# Nanobody recognition of a mixed polar and nonpolar site on an antibiotic biosynthesis monooxygenase

A surface that mixes charged side chains with exposed hydrocarbon sets a binder two tasks: covering the nonpolar area, and finding partners for any charges it shields from water. The site considered here, on an antibiotic biosynthesis monooxygenase from a Rhodospirillaceae bacterium, poses both, with arginines scattered among phenylalanine, methionine and smaller residues. Every structure and binding effect described below is predicted by computation rather than measured.

The target sequence: MQAAIATLTAKEGAVDDLLAVGQEMAAAVNANEPGCLSYEVFKGEEANTIVFVERYENEAATEAHRNSDHFKTIGARMGPFMAARPAVLRLSDE

The starting nanobody (VHH): QVQLQESGGGLVQAGGSLRLSCAASGNKLSDPTMGWYRQAPGKEREFVAAIDFLGGIFYADSVKGRFTISRDNAKNTVYLQMNSLKPEDTAVYYCASEDPDYWGQGTQVTVSS

Folding the sequences together gives this model.
Amino acid sequence: MQAAIATLTAKEGAVDDLLAVGQEMAAAVNANEPGCLSYEVFKGEEANTIVFVERYENEAATEAHRNSDHFKTIGARMGPFMAARPAVLRLSDE
Amino acid sequence: QVQLQESGGGLVQAGGSLRLSCAASGNKLSDPTMGWYRQAPGKEREFVAAIDFLGGIFYADSVKGRFTISRDNAKNTVYLQMNSLKPEDTAVYYCASEDPDYWGQGTQVTVSS
Repeated sequence: MQAAIATLTAKEGAVDDLLAVGQEMAAAVNANEPGCLSYEVFKGEEANTIVFVERYENEAATEAHRNSDHFKTIGARMGPFMAARPAVLRLSDE
Repeated sequence: QVQLQESGGGLVQAGGSLRLSCAASGNKLSDPTMGWYRQAPGKEREFVAAIDFLGGIFYADSVKGRFTISRDNAKNTVYLQMNSLKPEDTAVYYCASEDPDYWGQGTQVTVSS
């Protein structure tokens, strides 16, 4: 099993817009990725952040997420709201 | 394992240009976050530019408008076009990936006045 914690930092005033796009991503992942065990988005404790908490069956499922059409198309819509590149923590039970 | 190899460094006059390349080889994700960092003698390594895994592009304030990062996925190569170079840009430039974290060996850029 693999997990990821992705923290995205929004531009000032843009966190709700970024969260809305993140919620669209979560819906698309949960609908279309059978190898994704859970995919949830939250506002972070730090101002202007959102945090994705992601769990995948295995490495192949993790790669399928990153290569999916919905990741690329919805992900591109996040860019205008972001102040910094994403920070990702990768976790594994293996 | 991913290996990152920088090239294109050298000596250049102030106001000149250089293009750095970072070639990736080995097992890799399709579109990893890639970045350029630099370290001048006696200073800490500092962020220069990045292309994230969502396609977002970020620059340090000190290089905005002068440096351009780009990616050629067919060649698994990231570039840093450095224009209007200043002596304070003198440093060892490192290519790095994030998620997973890999670092290149570095390439020296020296800008003479």

Residues are numbered sequentially along each chain, without an antibody numbering scheme. In the starting model, the binder's CDR2 supplies much of the packing: Phe53 lies against target Arg66, Phe71, Pro86 and Val88, Leu54 against Phe71, Gly75 and Met82, and Phe58 against Ala84 and Arg85. In CDR3, Glu98 pairs with target Arg85, and Asp99 with Arg66 and Arg90. Each mutant is built on, and compared with, the best design so far, called the working design.

## The Phe71 patch and its neighbouring arginines

The Phe53Leu + Asp99Leu mutant's predicted affinity is far lower than that of the working design. The changes remove the aromatic ring beside target Phe71 and the carboxylate pairing with Arg66 and Arg90. No reliable pose emerges, and either loss could be responsible.

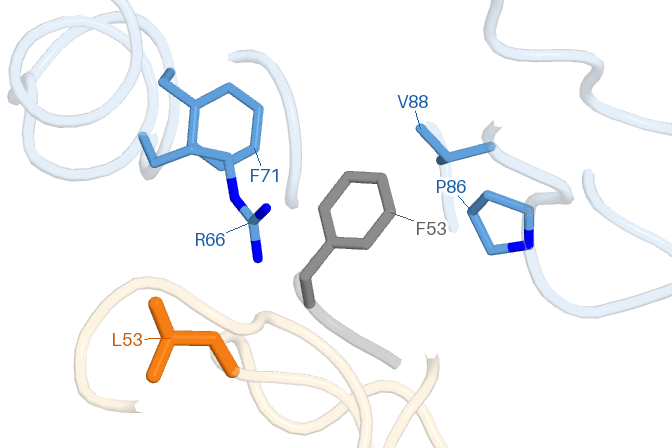
Phe53Leu overlaid on the earlier pose near target Arg66, Phe71, Pro86 and Val88, with the old side chain gray, the new one orange and target residues blue. These views use one predicted model apiece and draw its polar contacts as dashes; the text follows the consensus of the predictions, so the two can differ.

In the model, binding by Pro32Leu + Phe53Leu falls well short of the working design. Binder Pro32 only grazes target Arg66, though its ring may stiffen CDR1. The mutant has no dependable pose even with Asp99 intact, which casts suspicion on the shared Leu53.

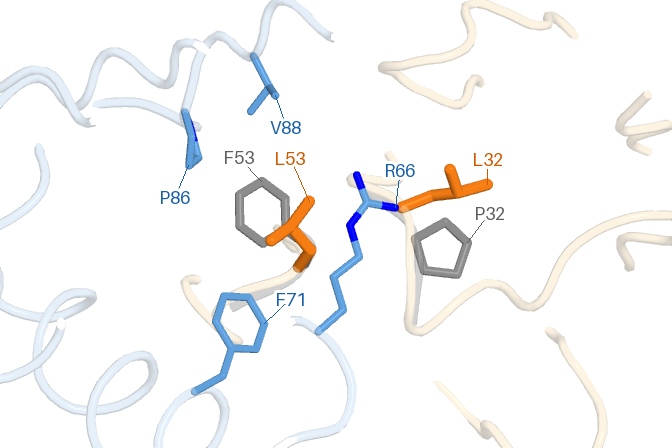
Pro32Leu + Phe53Leu beside target Arg66, Phe71, Pro86 and Val88.

With Phe53Leu + Pro100Met, the binder is predicted to hold the target much less firmly. Its placement is again uncertain. Binder Pro100 has no lasting target contact, so the simplest inference is that, in this CDR2, leucine cannot replace the ring's packing from Phe71 across to Val88.

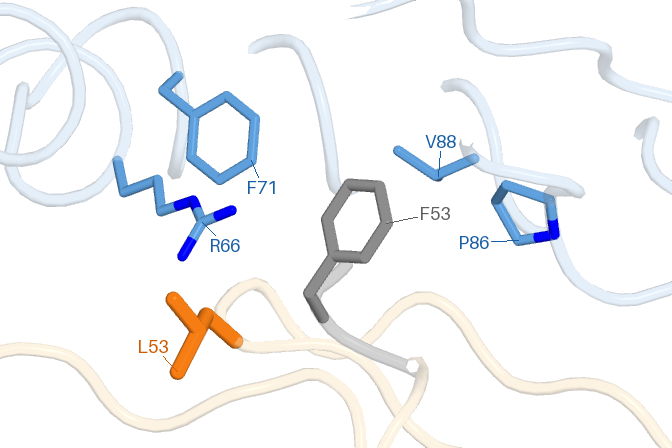
Phe53Leu beside target Arg66, Phe71, Pro86 and Val88.

Within the binder, Phe53Ser + Asp99Ala sharply decreases computed affinity. Serine offers little surface to target Phe71, and alanine no charge to the arginines. Packing and salt bridges are given up together, and no convincing complex is found.

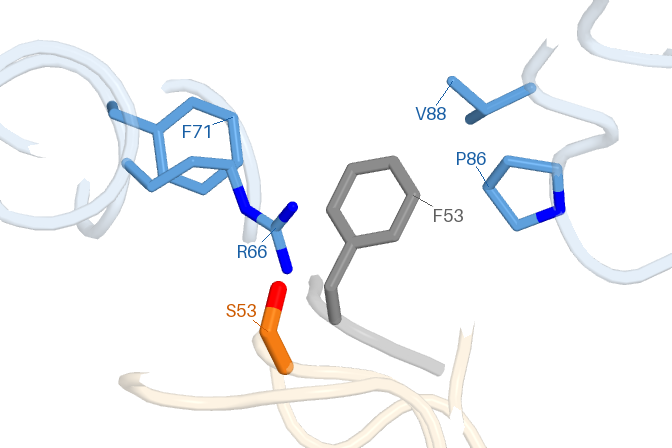
Phe53Ser overlaid on the earlier pose near target Arg66, Phe71, Pro86 and Val88.

Once Asp52Met + Asp99Gln is in the sequence, expected affinity is lower. Methionine replaces an aspartate resting on target Pro86, while glutamine can hydrogen-bond to Arg66 and Arg90 but cannot balance their charge. The pose is unresolved, so lost charge pairing is only a plausible cause. The starting sequence remains the working design.

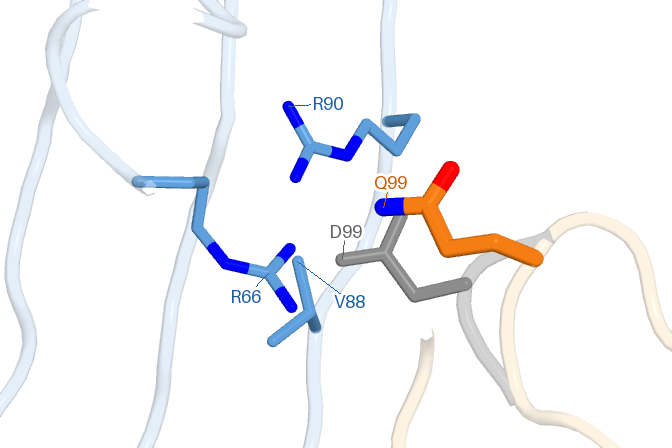
Asp99Gln overlaid on the earlier pose near target Arg66, Val88 and Arg90.

## CDR2 and the surface from Gly75 to Pro86

For Asp52Trp + Gly56Ser, predicted affinity rises relative to the working design. Whereas binder Asp52 packs only against target Pro86, tryptophan spans Gly75, Met82 and Pro86, and Ser56 brushes Gly79. A helical glycine leaves room for a flat ring, so the indole probably suits this nonpolar surface, although neither change is tested alone.

The interface also shifts. Binder Phe58 gains packing on Met82 and Tyr37 on Arg85, while Phe53 leaves Pro86 and Val88, and Leu29 leaves Glu63. Both changes enter the working design.

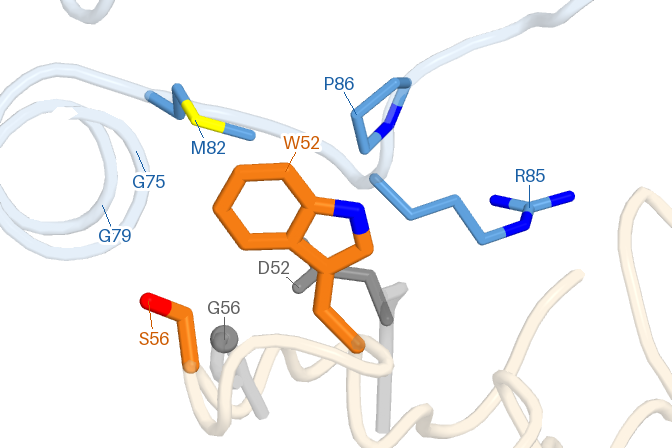
Asp52Trp + Gly56Ser with target Gly75, Gly79, Met82, Arg85 and Pro86.

Ala50Lys + Phe58Tyr appears, by prediction, to have much lower affinity than this working design. Lysine brings a long, positive side chain to a binder position just touching target Arg85, and tyrosine adds a hydroxyl to the ring covering the Met82 to Arg85 loop. Repulsion and crowding are both possible, but no trustworthy pose distinguishes them.

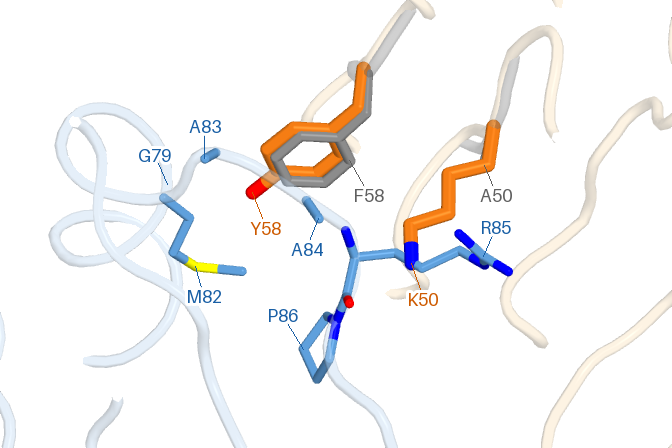
Ala50Lys + Phe58Tyr overlaid on the earlier pose near target Met82, Ala83, Ala84 and Arg85.

Modelled binding of Glu98Asp + Asp99Leu underperforms the working design. Binder position 98 goes from no persistent contact to a faint one with target Arg66. Leu99 packs on Val88 but forfeits the salt bridge to Arg90, apparently a poor exchange.

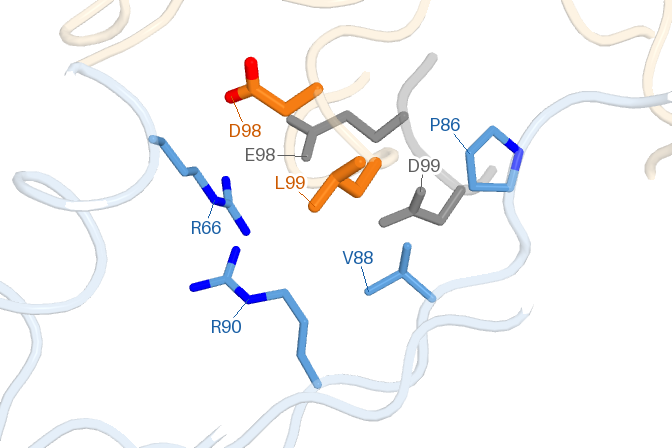
Glu98Asp + Asp99Leu with target Arg66, Pro86, Val88 and Arg90.

Carrying Phe58Tyr + Asp101Leu, the binder is expected to grip the target far less firmly. No pose can be assigned with confidence. Since binder Asp101 makes no stable contact, the tyrosine is the likelier cause, perhaps because the target's Met82 to Arg85 loop accommodates its hydroxyl poorly.

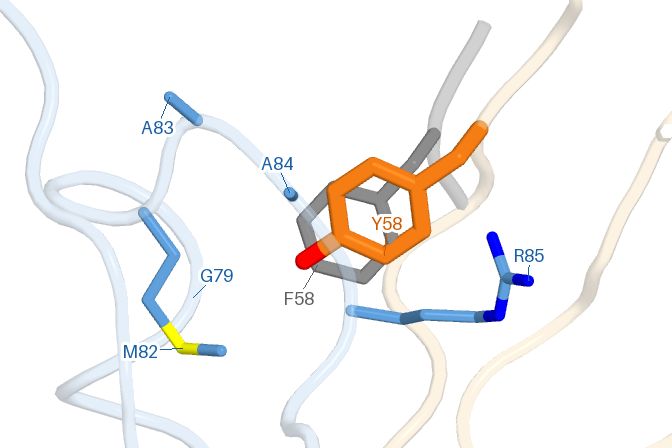
Phe58Tyr with target Gly79, Met82, Ala83, Ala84 and Arg85.

The Phe53Gln + Ser56Asn changes decrease the binder's predicted affinity. Gln53 still packs on target Phe71 and hydrogen-bonds to the Arg66 backbone, and Asn56 sits more fully on Gly79. Binder Lys28 gains salt bridges to Glu59 and Glu63, while Tyr37 loses its packing on Arg85. The contacts do not readily explain the decline, though exposed polar pairs often gain little over their interactions with water.

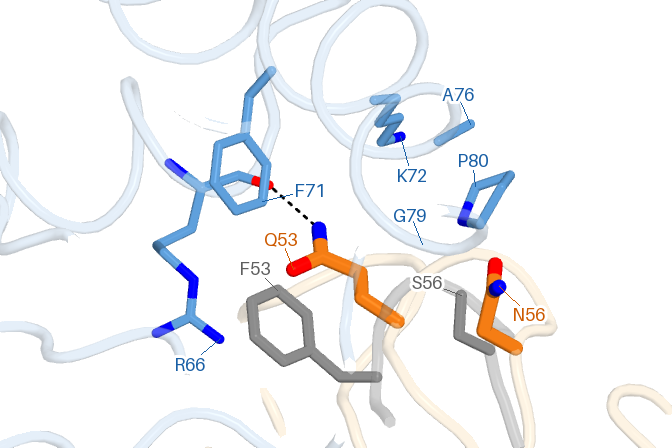
Phe53Gln + Ser56Asn with target Arg66, Phe71, Lys72 and Gly79.

Once Phe58Leu + Asp99Arg is introduced, computed affinity is far lower. Leucine lacks the flat face that Phe58 presents to the target loop, and arginine puts a positive charge where the binder pairs with target Arg90. Either could account for the absence of a settled pose.

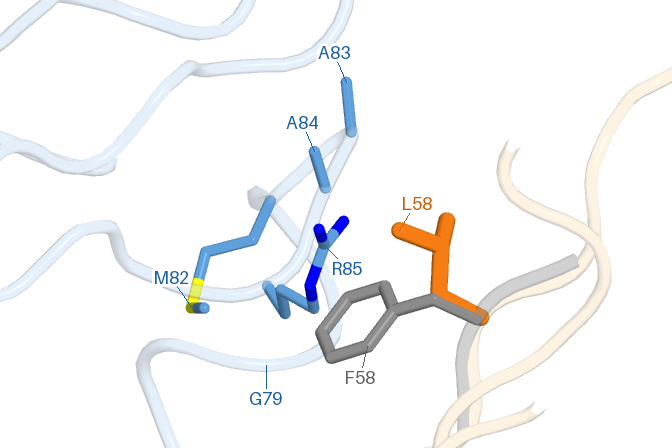
Phe58Leu overlaid on the earlier pose near target Met82, Ala83, Ala84 and Arg85.

## The helical face and the strand bearing Arg90

For Phe53Leu + Pro100Met, now made alongside Trp52 and Ser56, modelled affinity rises. Binder position 53 moves from target Arg66 and Phe71 to Gly75, and Met100 lightly touches Arg90. Binder Pro32 takes up packing on Phe71, Ala50 packs on Arg85, and Ser30 hydrogen-bonds to Glu63. Lost are the packing of Tyr37 on Arg85 and of Leu54 on Gly75, and the Asp99 salt bridge to Arg90.

The same pair is strongly unfavourable in the starting sequence, so its effect depends on context. Plausibly, with Trp52 covering Pro86, position 53 no longer needs a large ring. Both changes join the working design.

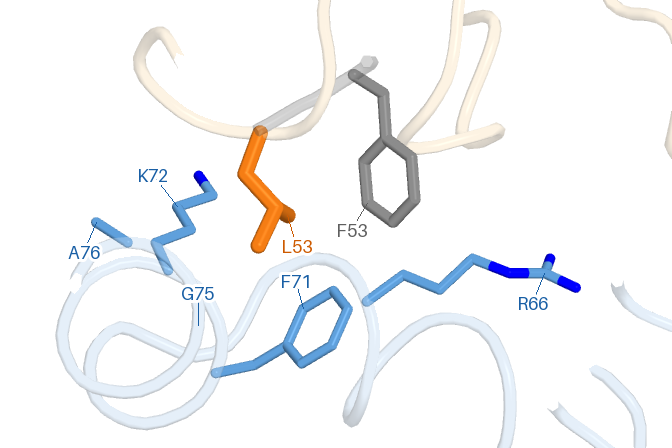
Phe53Leu with target Arg66, Phe71, Lys72, Gly75 and Ala76.

Leu53Arg + Asp99Ile has a far lower predicted affinity than the updated working design. Arginine replaces the compact contact on target Gly75 with a charge near Lys72, and isoleucine replaces an aspartate now only packing on Val88. Repulsion is conceivable, but the pose is too uncertain to show it.

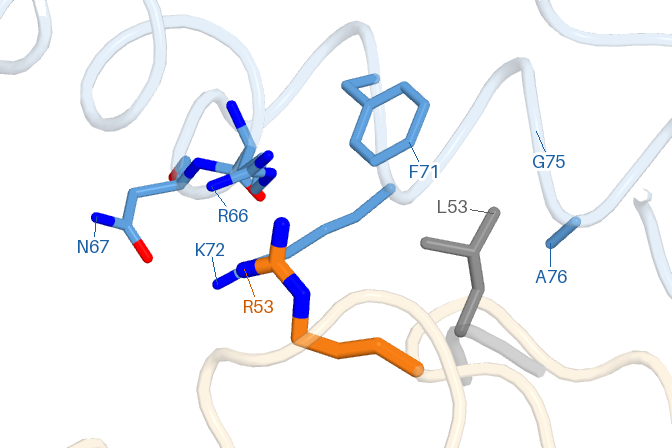
Leu53Arg overlaid on the earlier pose near target Arg66, Phe71, Lys72 and Gly75.

Computed binding of Ser30Tyr + Asp99Ile lags far behind the working design. Binder position 30 trades hydrogen bonds to target Glu63 and Arg66 for packing on Asn67 and Lys72. Ile99 leaves Val88, packs on Arg66 and makes backbone hydrogen bonds with Arg66 and Arg90, as Glu98 does with Arg90. Binder Tyr37 and Ala50 lose their hold on Arg85, suggesting that the new contacts come at the cost of a displaced framework.

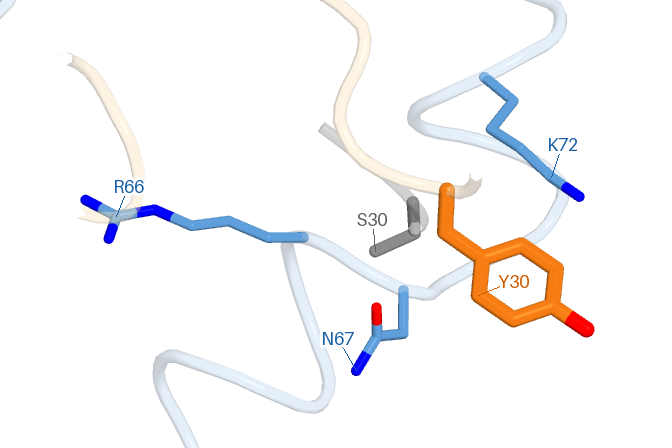
Ser30Tyr with target Arg66, Asn67 and Lys72, the previous binder overlaid on the new pose.

With Leu54Gln + Asp99Val, the binder holds the target much less firmly in the prediction. Binder Leu54 has no consistent contact by now, and valine might seem suited to target Val88, yet no credible pose results. Asp99 may matter for overall charge or loop shape even without its salt bridge.

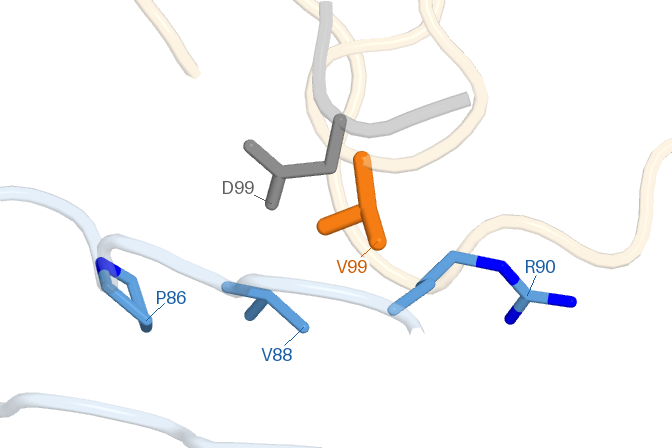
Asp99Val overlaid on the earlier pose near target Pro86, Val88 and Arg90.

## The hydrophobic centre and its margins

Within the binder, Ser56Arg + Phe58Leu greatly decreases expected affinity. A bulky cation replaces the serine lying against target Gly79, and the ring over Met82 to Arg85 is removed. With the pose undetermined, crowding and lost packing cannot be separated.

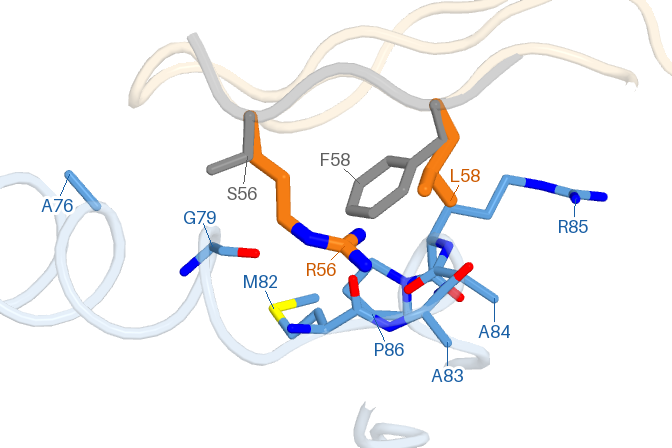
Ser56Arg + Phe58Leu overlaid on the earlier pose near target Gly79, Met82, Ala84 and Arg85.

Once Trp52Phe + Leu53Ile is present, predicted affinity is much lower. Both changes preserve hydrophobicity, yet no secure pose is found. Phenylalanine may be too small to span target Gly75, Met82 and Pro86, or isoleucine's branch near the backbone may fit poorly against Gly75.

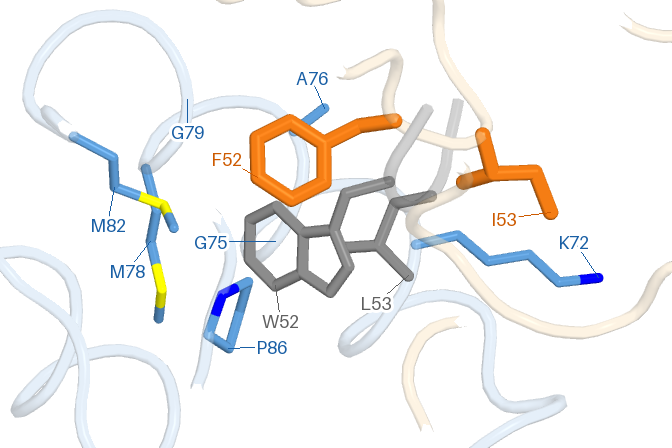
Trp52Phe + Leu53Ile with target Gly75, Ala76, Met82 and Pro86.

For Pro32Asp + Phe58Leu, computed affinity falls steeply. Aspartate puts a charge where binder Pro32 packs on target Phe71, and leucine again reduces coverage of the Met82 to Arg85 loop. Both plausibly weaken nonpolar packing, though the model offers no reliable pose.

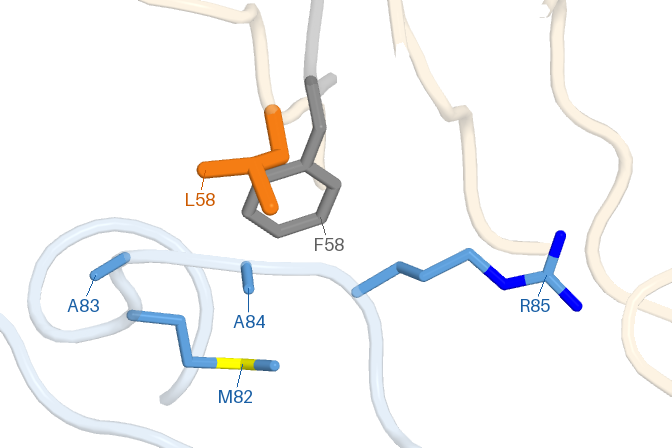
Phe58Leu with target Met82, Ala83, Ala84 and Arg85.

Ile57Thr + Asp101Glu has a higher predicted affinity than the working design. Binder position 57 has no sustained target contact before or after, and the longer Glu101 just reaches target Arg90. Meanwhile, binder Glu98 switches its salt bridge from Arg85 to Arg90 and packs on Val88. The benefit may therefore be indirect, and cannot be assigned to one change. Both are retained.

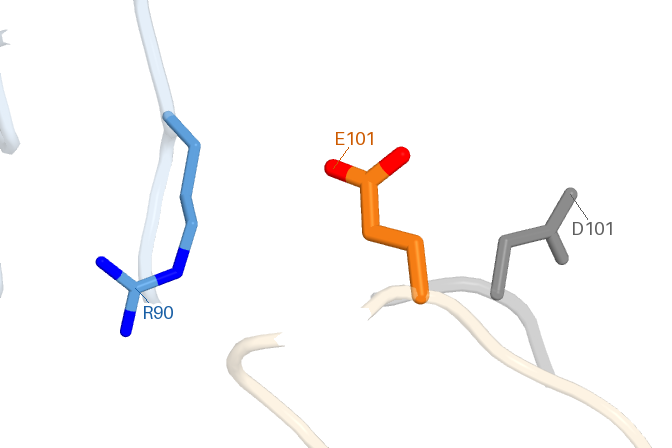
Asp101Glu beside target Arg90.

## What the target asks of a binder

The best design combines Asp52Trp + Phe53Leu + Gly56Ser + Ile57Thr + Pro100Met + Asp101Glu. It is predicted to bind far better than the starting nanobody, with moderate confidence in the modelled interface.

Its sequence: QVQLQESGGGLVQAGGSLRLSCAASGNKLSDPTMGWYRQAPGKEREFVAAIWLLGSTFYADSVKGRFTISRDNAKNTVYLQMNSLKPEDTAVYYCASEDMEYWGQGTQVTVSS

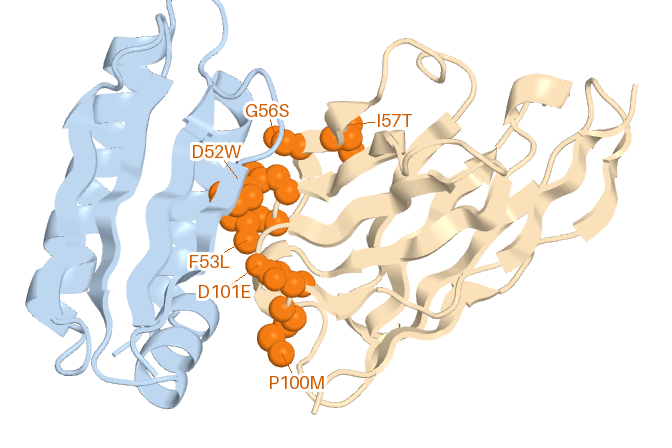
The final complex, with the target pale blue, the binder pale orange and side chains differing from the start shown as orange spheres.

The predictions favour a closely fitted, largely nonpolar CDR2. Binder Trp52 covers target Gly75, Met82 and Pro86 and hydrogen-bonds to the Gly75 backbone. Leucine at 53 suits Gly75 and Ala76, but is favoured only alongside Trp52 and Ser56. That small serine hydrogen-bonds to the Gly79 backbone. Position 58 appears to need phenylalanine over Met82 to Arg85, since every mutant with tyrosine or leucine there fares far worse, although each carries a second change.

Around this centre, binder Pro32 packs on target Arg66 and Phe71, while framework Phe47 and Ala50 pack on Arg85 and Tyr37 hydrogen-bonds to it. The predictions also favour an acidic CDR3, with Glu98 paired to target Arg90, glutamate at 101 and aspartate kept at 99, where no replacement appears in an improved mutant. On the evidence of these paired changes, they disfavour smaller side chains in place of Trp52 or Phe58, added positive charge facing this arginine-rich site, and trading CDR3 carboxylates for hydrophobic contact.